# Side-chain replacements in a minibinder against a DUF995 protein

The target was a DUF995 domain-containing protein from Alphaproteobacteria. Its binding site lay mostly on β-strands, where nonpolar side chains sat among lysines and acidic residues.

Target sequence: MDIMKKLFFLSLFLISNLLQAKDFELEIFSTTDKRDLNLFEYSDILTYRQFKGAGNWKDSLGDWGKINCAGSHTIIKGKGTVLKNYCKGTNKDGNVFWLMMDRESDNFDTGIGKIRFEKGTGKFEKYEGINCVYAISFLPKGEGSFIKAKCKLNK

Starting binder, a helical protein of 70 residues: SLIEALKRRLGNFDDEDVEFLLEQFGGEVDEAESTGMSDEEKADIIIKAAKLILTGEADDFEDAFAKILR

In silico complex, binder last:
């Protein structure tokens, strides 16, 4: 393959990736008040938790706002985790989105999960059905959490 | 397969979800010195790399992979 063909294919690859790689980043910073945490230690191998969280979100598209979540987390010692978390977010203009987070692992909690935008109003109507891959990390003493996600803007 | 190994670790991910994960975090595991790795080993590396990149502890897969191998 001559050098002109290589440069042409490289250009097509870059253009194609730009057209296909329409994504954005989502960051969520939240806390859970201990009064909003219900914990049930069923046995020494299983803990079930219900929780509510509140915080702020920011995307890489220049928008940000408030977010409130409620969910459940089953932890199986030496097995894994099942988590579902339902969130409602707003931006500074009053547009609303609803998203669900879930995380499931056989062996242990990987901290990697899926976000799905379920519904939106105004500018967020275009987000309906968008999926993201996220990671979660915690502030010291477990007082807060950070979720960072990559979201596929084109489905 | 690598897709099935990832799905065993991420029980809520379908094929499209795994393909997106691989697109964002996984392409270089096939190109690096990964010949001889099982699909299970590759899946473990990709999941660790995704977490490092998303949390900002690594810049990209190459950086993440180097940190994982240390």
């Amino acid at each position: 393959m001559d050098i002109m063909k290589k440069l042409f294919f490289l250009s097509l690859f870059l253009i194609s990736n730009l057209l296909q790689a329409k994504d954005f980043e989502l960051e969520i910073f939240s806390t859970t008040d201990k009064r909003d945490l219900n914990l049930f230690e069923y046995s020494d191998i299983l803990t079930y938790r219900q929780f509510k969280g509140a915080g702020n979100w920011k995307d890489s598209l220049g928008d940000w706002g408030k977010i409130n979540c409620a969910g459940s987390h089953t932890i199986i010692k030496g097995k894994g985790t099942v988590l579902k978390n339902y969130c409602k977010g707003t931006n500074k203009d009053g547009n609303v989105f609803w998203l669900m987070m879930d995380r499931e692992s056989d062996n242990f909690d990987t901290g990697i999960g899926k976000i799905r935008f379920e519904k939106g109003t105004g500018k967020f109507e275009k987000y309906e059905g968008i999926n993201c891959v996220y990671a979660i990390s915690f502030l010291p003493k477990g007082e807060g959490s950070f979720i960072k996600a990559k979201c596929k803007l084109n489905k | 397969s690598l897709i099935e190994a990832l799905k065993r670790r991420l029980g809520n991910f379908d094929d499209e979800d795994v393909e997106f994960l691989l697109e964002q975090f996984g392409g270089e595991v096939d190109e690096a010195e990964s010949t001889g790795m099982s699909d299970e080993e590759k899946a473990d590396i990709i999941i660790k790399a995704a977490k490092l990149i998303l949390t900002g502890e690594a810049d990209d897969f190459e950086d993440a992979f180097a940190k994982i191998l240390r």

All structures and binding outcomes described here were computed, and none was measured. Each design was made from, and compared with, the best one up to that point, called the parent.

## Design 1: Gly11Met, Glu16Asp and Leu21Asn

The binder's loop residue Gly11 shared a backbone hydrogen bond with target Glu104. In helix 2, Glu16 had no lasting contact and Leu21 grazed target Val133. The variant bearing Gly11Met, Glu16Asp and Leu21Asn was predicted to bind much more weakly than the parent.

It could not be placed reliably on the target, so contacts could not explain the loss or assign it to one replacement.

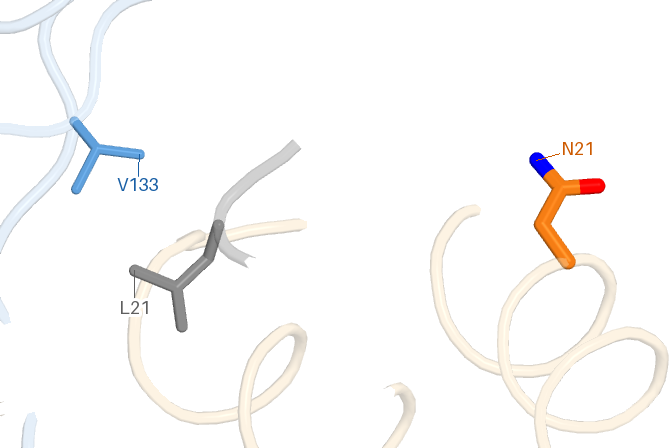
Leu21Asn near target Val133, with the variant laid onto the parent's pose, the old side chain gray, the new one orange and the target blue. These views use one predicted model apiece and draw its polar contacts as dashes; the discussion ignores those that don't recur across predictions.

## Design 2: Lys51Tyr

Lys51, in binder helix 4, rested against target Ile112. Replacing it with tyrosine helped predicted binding, and this design became the parent.

Tyr51 lay across target Gly111, Ile112 and Ala135 and hydrogen-bonded to the backbone of Ile136. The gain may have owed as much to removing a charge from this nonpolar patch as to the new contacts.

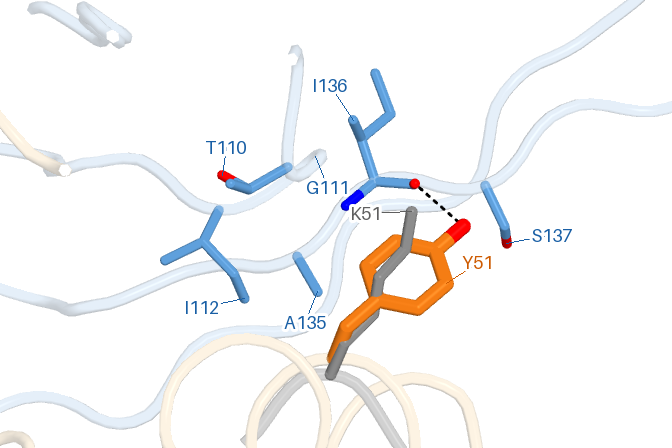
Lys51Tyr with target Gly111, Ile112, Ala135 and Ile136.

## Design 3: Leu54Ser

Leu54, also in helix 4, contacted target Tyr134, Ala135, Lys148 and Ala149. With Leu54Ser applied, modelled binding was greatly reduced.

Serine reached only target Ala135, and binder Tyr51 lost its packing against target Ile112 and Ala135. A small polar side chain probably could not cover the surface that leucine had buried across two strands.

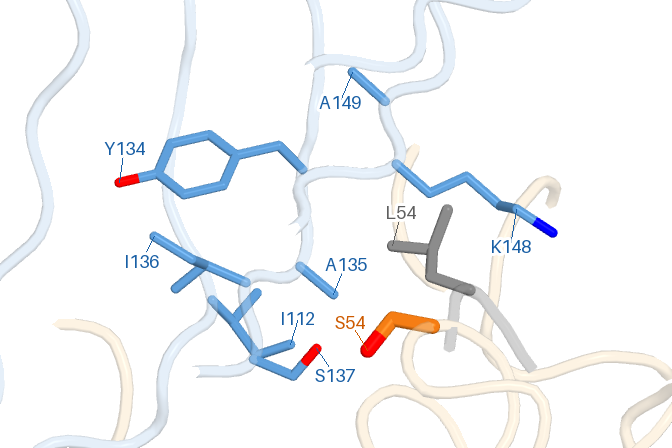
Leu54Ser with target Tyr134, Ala135, Lys148 and Ala149.

## Design 4: Arg8Gln

Arg8, in binder helix 1, had no consistent partner on the target. The complex bearing Arg8Gln was predicted to be about as tight as the parent's, and the parent was kept.

Gln8 only brushed target Asp106, suggesting a peripheral position.

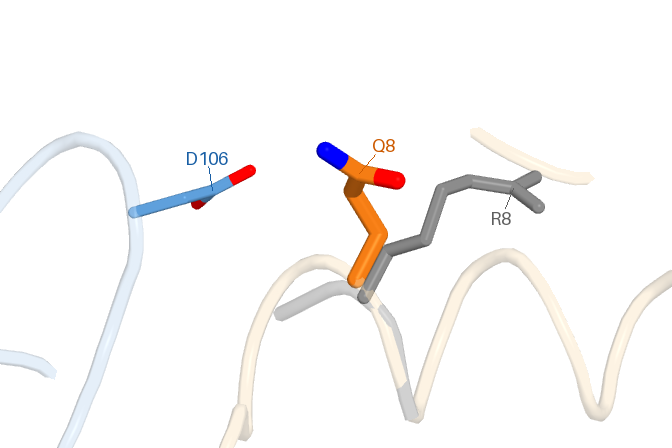
Arg8Gln beside target Asp106.

## Design 5: Leu54Tyr

Tyrosine replaced binder Leu54, which spanned target Tyr134, Ala135, Lys148 and Ala149. The prediction for Leu54Tyr was poorer binding.

The ring reached target Val133 and Lys150 but left Lys148, while binder Gln24 switched its hydrogen bond from target Asp23 to Lys150. The extra bulk may have disturbed a fit that suited leucine.

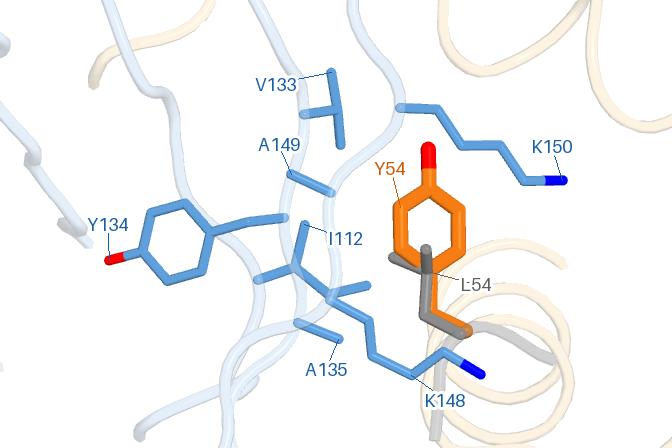
Leu54Tyr with target Val133, Ala135, Lys148 and Lys150.

## Design 6: Leu2Val, Gly11Pro and Asn12Val

Binder Leu2, in helix 1, lay outside the interface. In the loop, Gly11 hydrogen-bonded to the backbone of target Glu104, while Asn12 touched target Asp102 and Glu104 and hydrogen-bonded to Asp102 and Lys114. Computed binding of the Leu2Val, Gly11Pro and Asn12Val variant was stronger than the parent's, and all three replacements were carried forward.

Packing replaced those hydrogen bonds, with Pro11 against target Glu104 and Val12 against target Asp102. Val2 remained uninvolved. Proline and valine restrict the backbone and may have steadied the loop, though no replacement was tested alone.

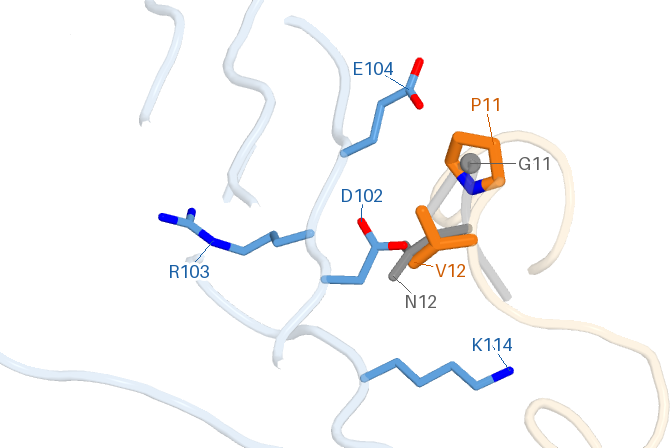
Gly11Pro and Asn12Val with target Asp102, Glu104 and Lys114.

## Design 7: Phe13Leu, Asp30Phe and Arg70Gln

Binder loop residue Phe13 lay on target Gly113, Lys114 and Val133, whereas Asp30 in helix 3 and the terminal Arg70 had no stable contacts. Together, Phe13Leu, Asp30Phe and Arg70Gln neither helped nor hurt predicted binding, and they were not retained.

Leu13 still met target Lys114 and Val133, and the other two positions stayed clear of the target. A smaller hydrophobic residue seemed adequate at position 13, at least in this combination.

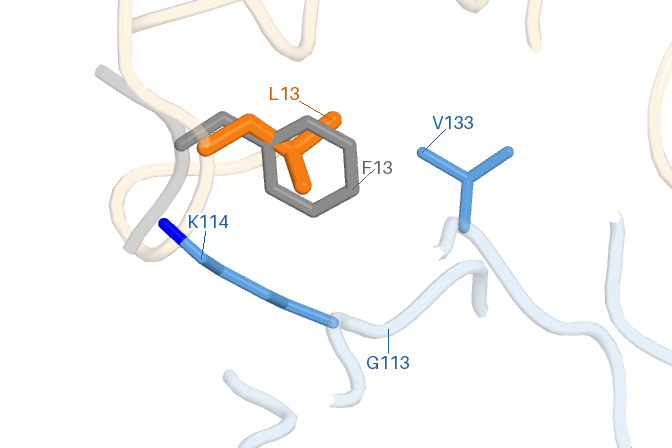
Phe13Leu with target Gly113, Lys114 and Val133.

## Design 8: Phe20Tyr

Phe20, in binder helix 2, sat among target Asp23, Val133, Lys150, Cys151 and Lys152. With Phe20Tyr applied, binding was expected to be maintained, and the parent stayed.

Tyrosine preserved those contacts and added hydrogen bonds to target Asp23 and the Cys151 backbone. A hydroxyl gives up bonds to water on entering an interface, which may have cancelled the benefit.

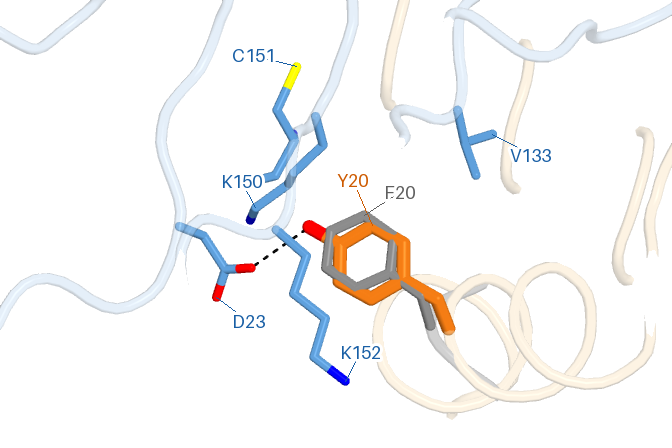
Phe20Tyr with target Asp23, Val133, Cys151 and Lys152.

## Design 9: Tyr51Ala

Binder Tyr51 covered target Thr110, Gly111, Ile112 and Ala135. The modelled complex bearing Tyr51Ala was about as tight as the parent's, and tyrosine was retained.

Alanine only skimmed those residues. The ring therefore appeared dispensable in this parent, suggesting that the earlier gain at this position came largely from losing lysine.

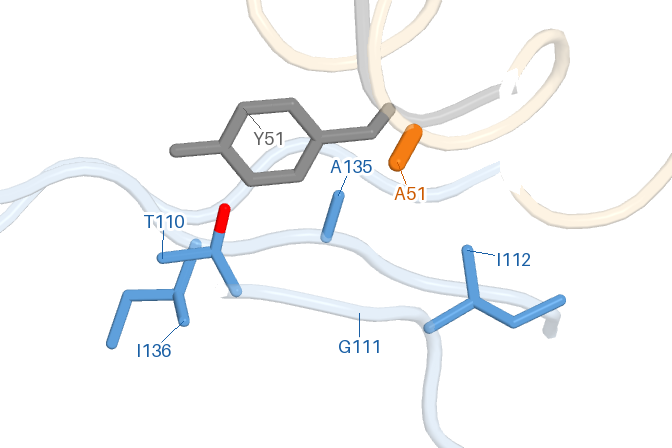
Tyr51Ala with target Thr110, Gly111, Ile112 and Ala135.

## Design 10: Arg9Asn, Glu16Ala and Phe25Gln

Arg9, in binder helix 1, grazed target Glu104. In helix 2, Glu16 lacked a regular partner and Phe25 leaned on target Val133. The computed result of Arg9Asn, Glu16Ala and Phe25Gln was poorer binding.

Contacts at positions 9 and 16 were unchanged, but Gln25 lost hold of the target and binder Phe13 left target Lys114. Reduced nonpolar cover over target Val133 was a plausible cause, although Phe25Gln was not isolated.

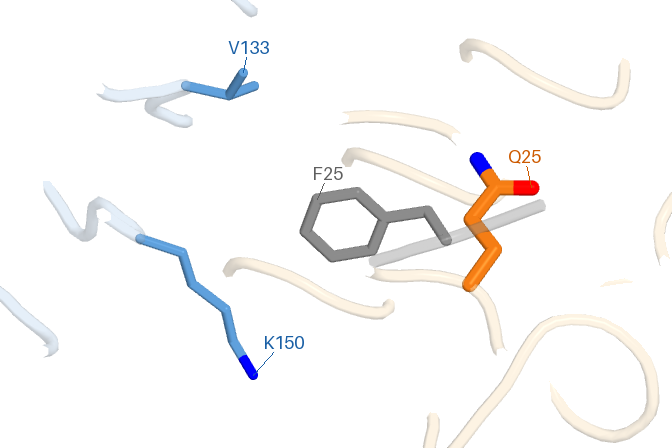
Phe25Gln with target Val133 and Lys150.

## Design 11: Arg9Lys, Asp17Glu and Leu21Tyr

Binder Arg9 lightly touched target Glu104. In helix 2, Asp17 formed a salt bridge with target Lys114, and Leu21 now rested on target Ile112 and Val133. The variant with Arg9Lys, Asp17Glu and Leu21Tyr was predicted to bind far more weakly than the parent.

Lys9 stayed marginal and Glu17 kept the salt bridge. Tyr21 lost target Ile112, binder Phe20 lost target Lys150 and Cys151, and binder Asp44 approached the like-charged target Asp106. A bulky ring at position 21 may have shifted the interface, but the other replacements could have contributed.

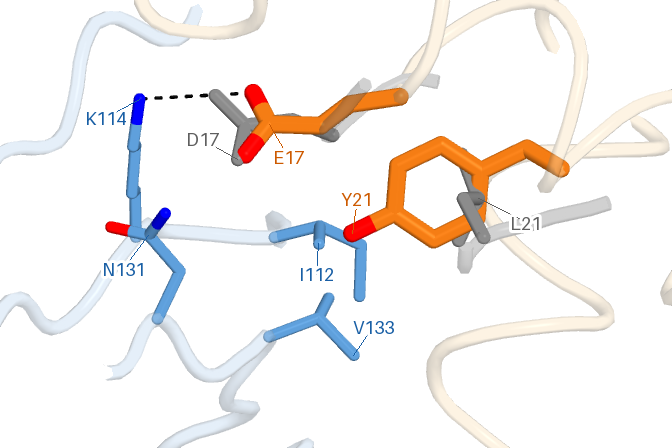
Asp17Glu and Leu21Tyr with target Ile112, Lys114 and Val133.

## Design 12: Leu10Gln

Binder loop residue Leu10 contacted target Ile112. Leu10Gln made no appreciable difference to predicted binding and was not adopted.

Glutamine also lay against target Ile112, and binder Asp17 gained a hydrogen bond to target Asn131. Glutamine's methylene groups perhaps supplied all the packing needed here.

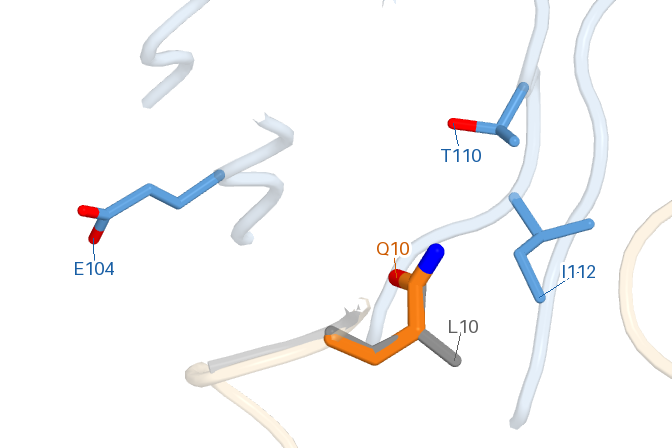
Leu10Gln with target Glu104, Thr110 and Ile112.

## Design 13: Leu21Met

Binder Leu21 sat against target Ile112 and Val133. With Leu21Met applied, modelled binding was enhanced, and this design became the parent.

Methionine touched both residues only lightly, while binder Ile47 moved from target Ile112 to Thr110. The contacts did not readily explain the gain, though a flexible, unbranched chain may have let its neighbors settle more comfortably.

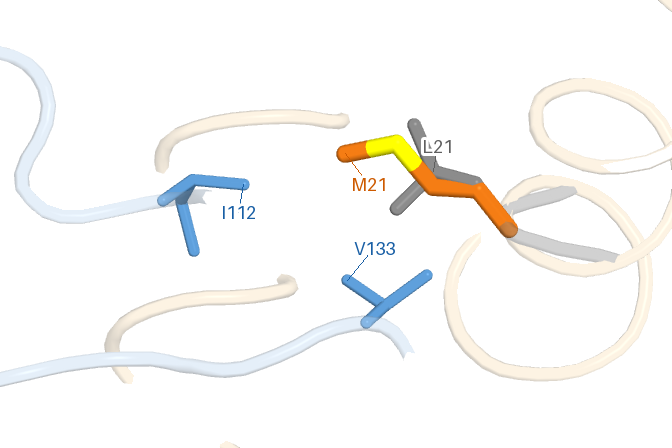
Leu21Met with target Ile112 and Val133.

## Design 14: Leu10Ile

Binder Leu10, still against target Ile112, was exchanged for its isomer. The complex bearing Leu10Ile was predicted to be looser than the parent's.

Ile10 kept the same partner, so contacts offered no explanation. Isoleucine branches at the β-carbon, next to the backbone, and may have suited this loop's shape less well than leucine or glutamine.

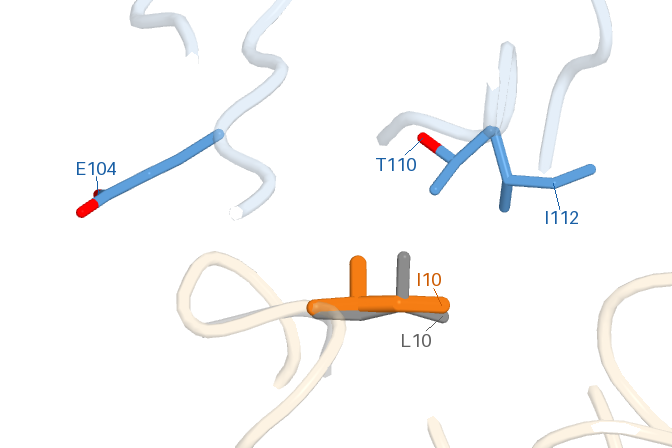
Leu10Ile with target Glu104, Thr110 and Ile112.

## Design 15: Glu57Gln

Glu57, in a binder loop beyond helix 4, made no persistent target contact. Glu57Gln left computed binding essentially unaffected, and the parent stood.

Gln57 was equally uninvolved, so the charge there probably mattered little.

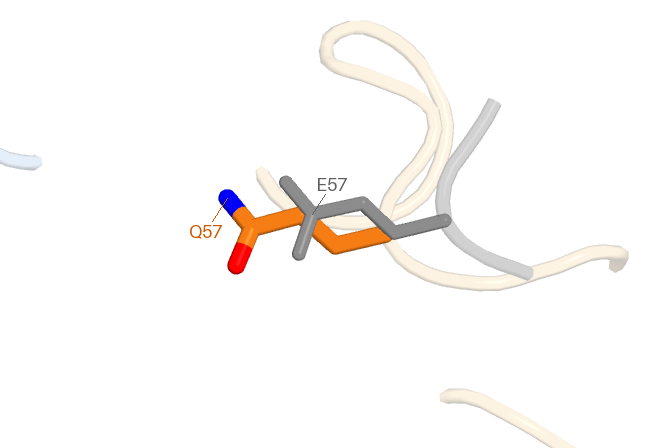
Glu57Gln, with no target residue near enough to be drawn.

## Design 16: Phe20Ile

The ring of binder Phe20 contacted target Asp23, Val133, Lys150, Cys151 and Lys152. Predicted binding of the Phe20Ile variant was much weaker than that of the parent.

Isoleucine gave up target Asp23, Lys150 and Cys151 for Asn131 and Cys132, and binder Tyr51 lost its hydrogen bond to target Ile136. Since tyrosine had been tolerated, position 20 seemed to need the reach and flat face of an aromatic ring, beyond simple hydrophobicity.

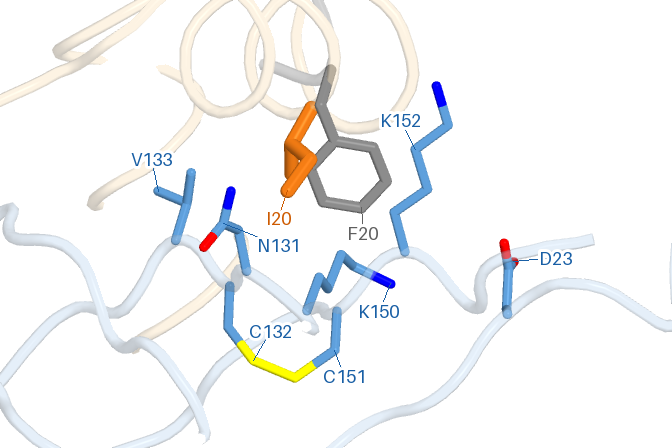
Phe20Ile with target Asp23, Asn131, Val133, Lys150 and Lys152.

## Design 17: Leu10Arg

Arginine took the place of binder Leu10, which touched target Ile112. Leu10Arg neither helped nor hurt modelled binding and was not carried forward.

Arg10 lay against target Ser105 instead. Binder Phe13 picked up target Ile112, and binder Arg9 formed a salt bridge with target Asp106, perhaps in compensation. Like glutamine, arginine has no β-branch.

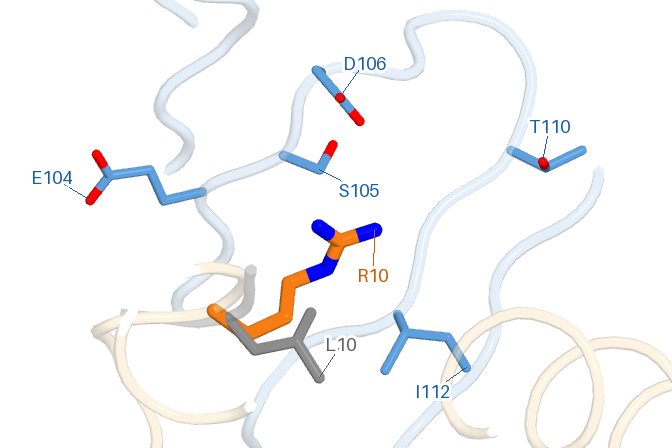
Leu10Arg with target Ser105, Asp106 and Ile112.

## Design 18: Leu10Val, Met21Leu and Tyr51Thr

In the binder, Leu10 contacted target Ile112, and Met21 brushed target Ile112 and Val133. Tyr51 covered target Gly111, Ile112 and Ala135 and hydrogen-bonded to the Ile136 backbone. The complex bearing Leu10Val, Met21Leu and Tyr51Thr was predicted to be far looser than the parent's.

All three new residues made only glancing contacts. Losing the ring seemed an insufficient explanation, because alanine had been tolerated at position 51. β-Branching at positions 10 and 51 and the loss of methionine may each have contributed.

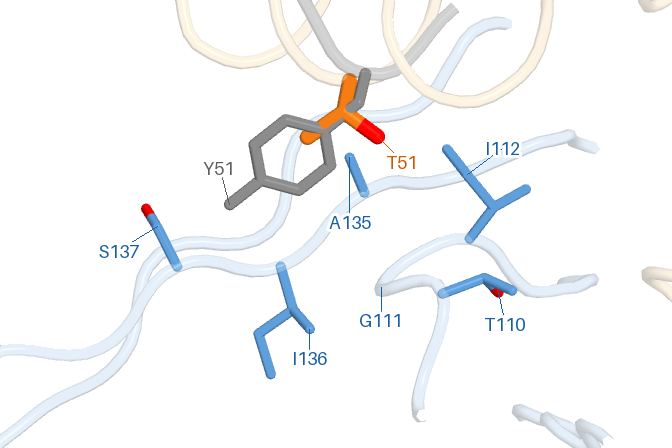
Tyr51Thr with target Thr110, Ile112, Ala135 and Ile136.

## Design 19: Asp17Met

Binder Asp17 held a salt bridge to target Lys114 and a hydrogen bond to target Asn131. The prediction for Asp17Met was roughly unchanged binding, so aspartate stayed.

Methionine lay along target Lys114, Asn131 and Val133. Its packing apparently made up for the lost polar interactions.

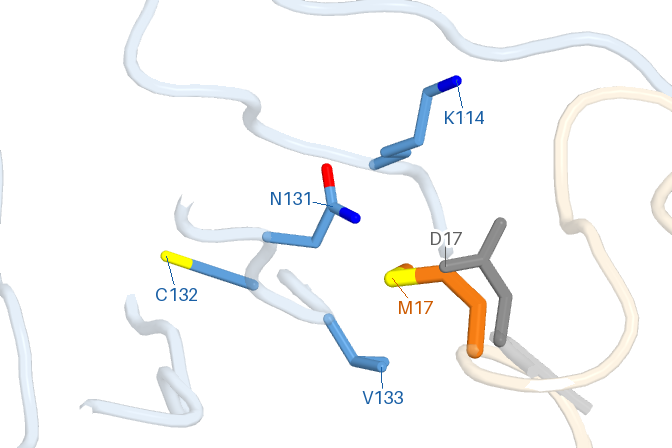
Asp17Met with target Lys114, Asn131 and Val133.

## The final design

Design 13 was the best overall, with predicted binding far stronger than that of the starting binder. It carried Leu2Val, Gly11Pro, Asn12Val, Leu21Met and Lys51Tyr, and its interface was modelled with confidence.

Final sequence: SVIEALKRRLPVFDDEDVEFMLEQFGGEVDEAESTGMSDEEKADIIIKAAYLILTGEADDFEDAFAKILR

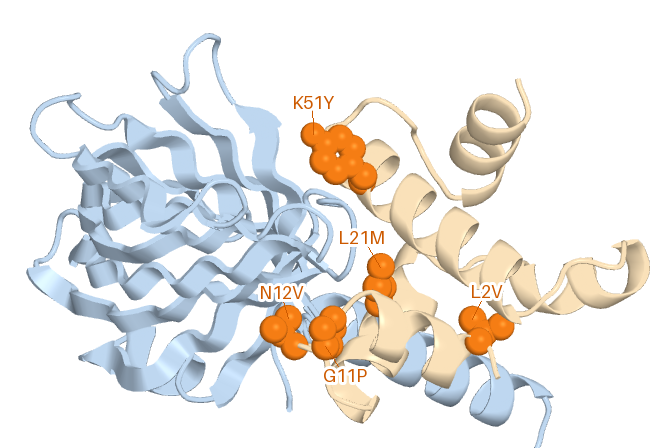
The final complex, with the target pale blue, the binder pale orange and side chains that differ from the start as orange spheres.

## What the target wanted from a binder

The predictions favored nonpolar cover over target Ile112, Val133 and Ala135, with binder positions 20 and 54 as the clearest anchors. Position 20 called for an aromatic ring, either phenylalanine or tyrosine, and position 54 did best with leucine. Nearby, methionine was preferred to leucine at 21, and tyrosine to lysine at 51, where alanine served about as well as tyrosine. Binder Phe13 and Phe25 completed the cover, and Pro11 and Val12 met the target's acidic edge, although these positions were varied only in groups.

Hydrogen bonds and salt bridges seemed to count for less than shape: adding hydrogen bonds at binder position 20 brought no predicted gain, and methionine could stand in for the salt-bridging Asp17.

The predictions argued against serine or tyrosine at binder position 54, isoleucine at 20 and β-branched residues at 10. More tentatively, since the evidence came from combined replacements, they also disfavored asparagine or tyrosine at 21, glutamine at 25 and threonine at 51.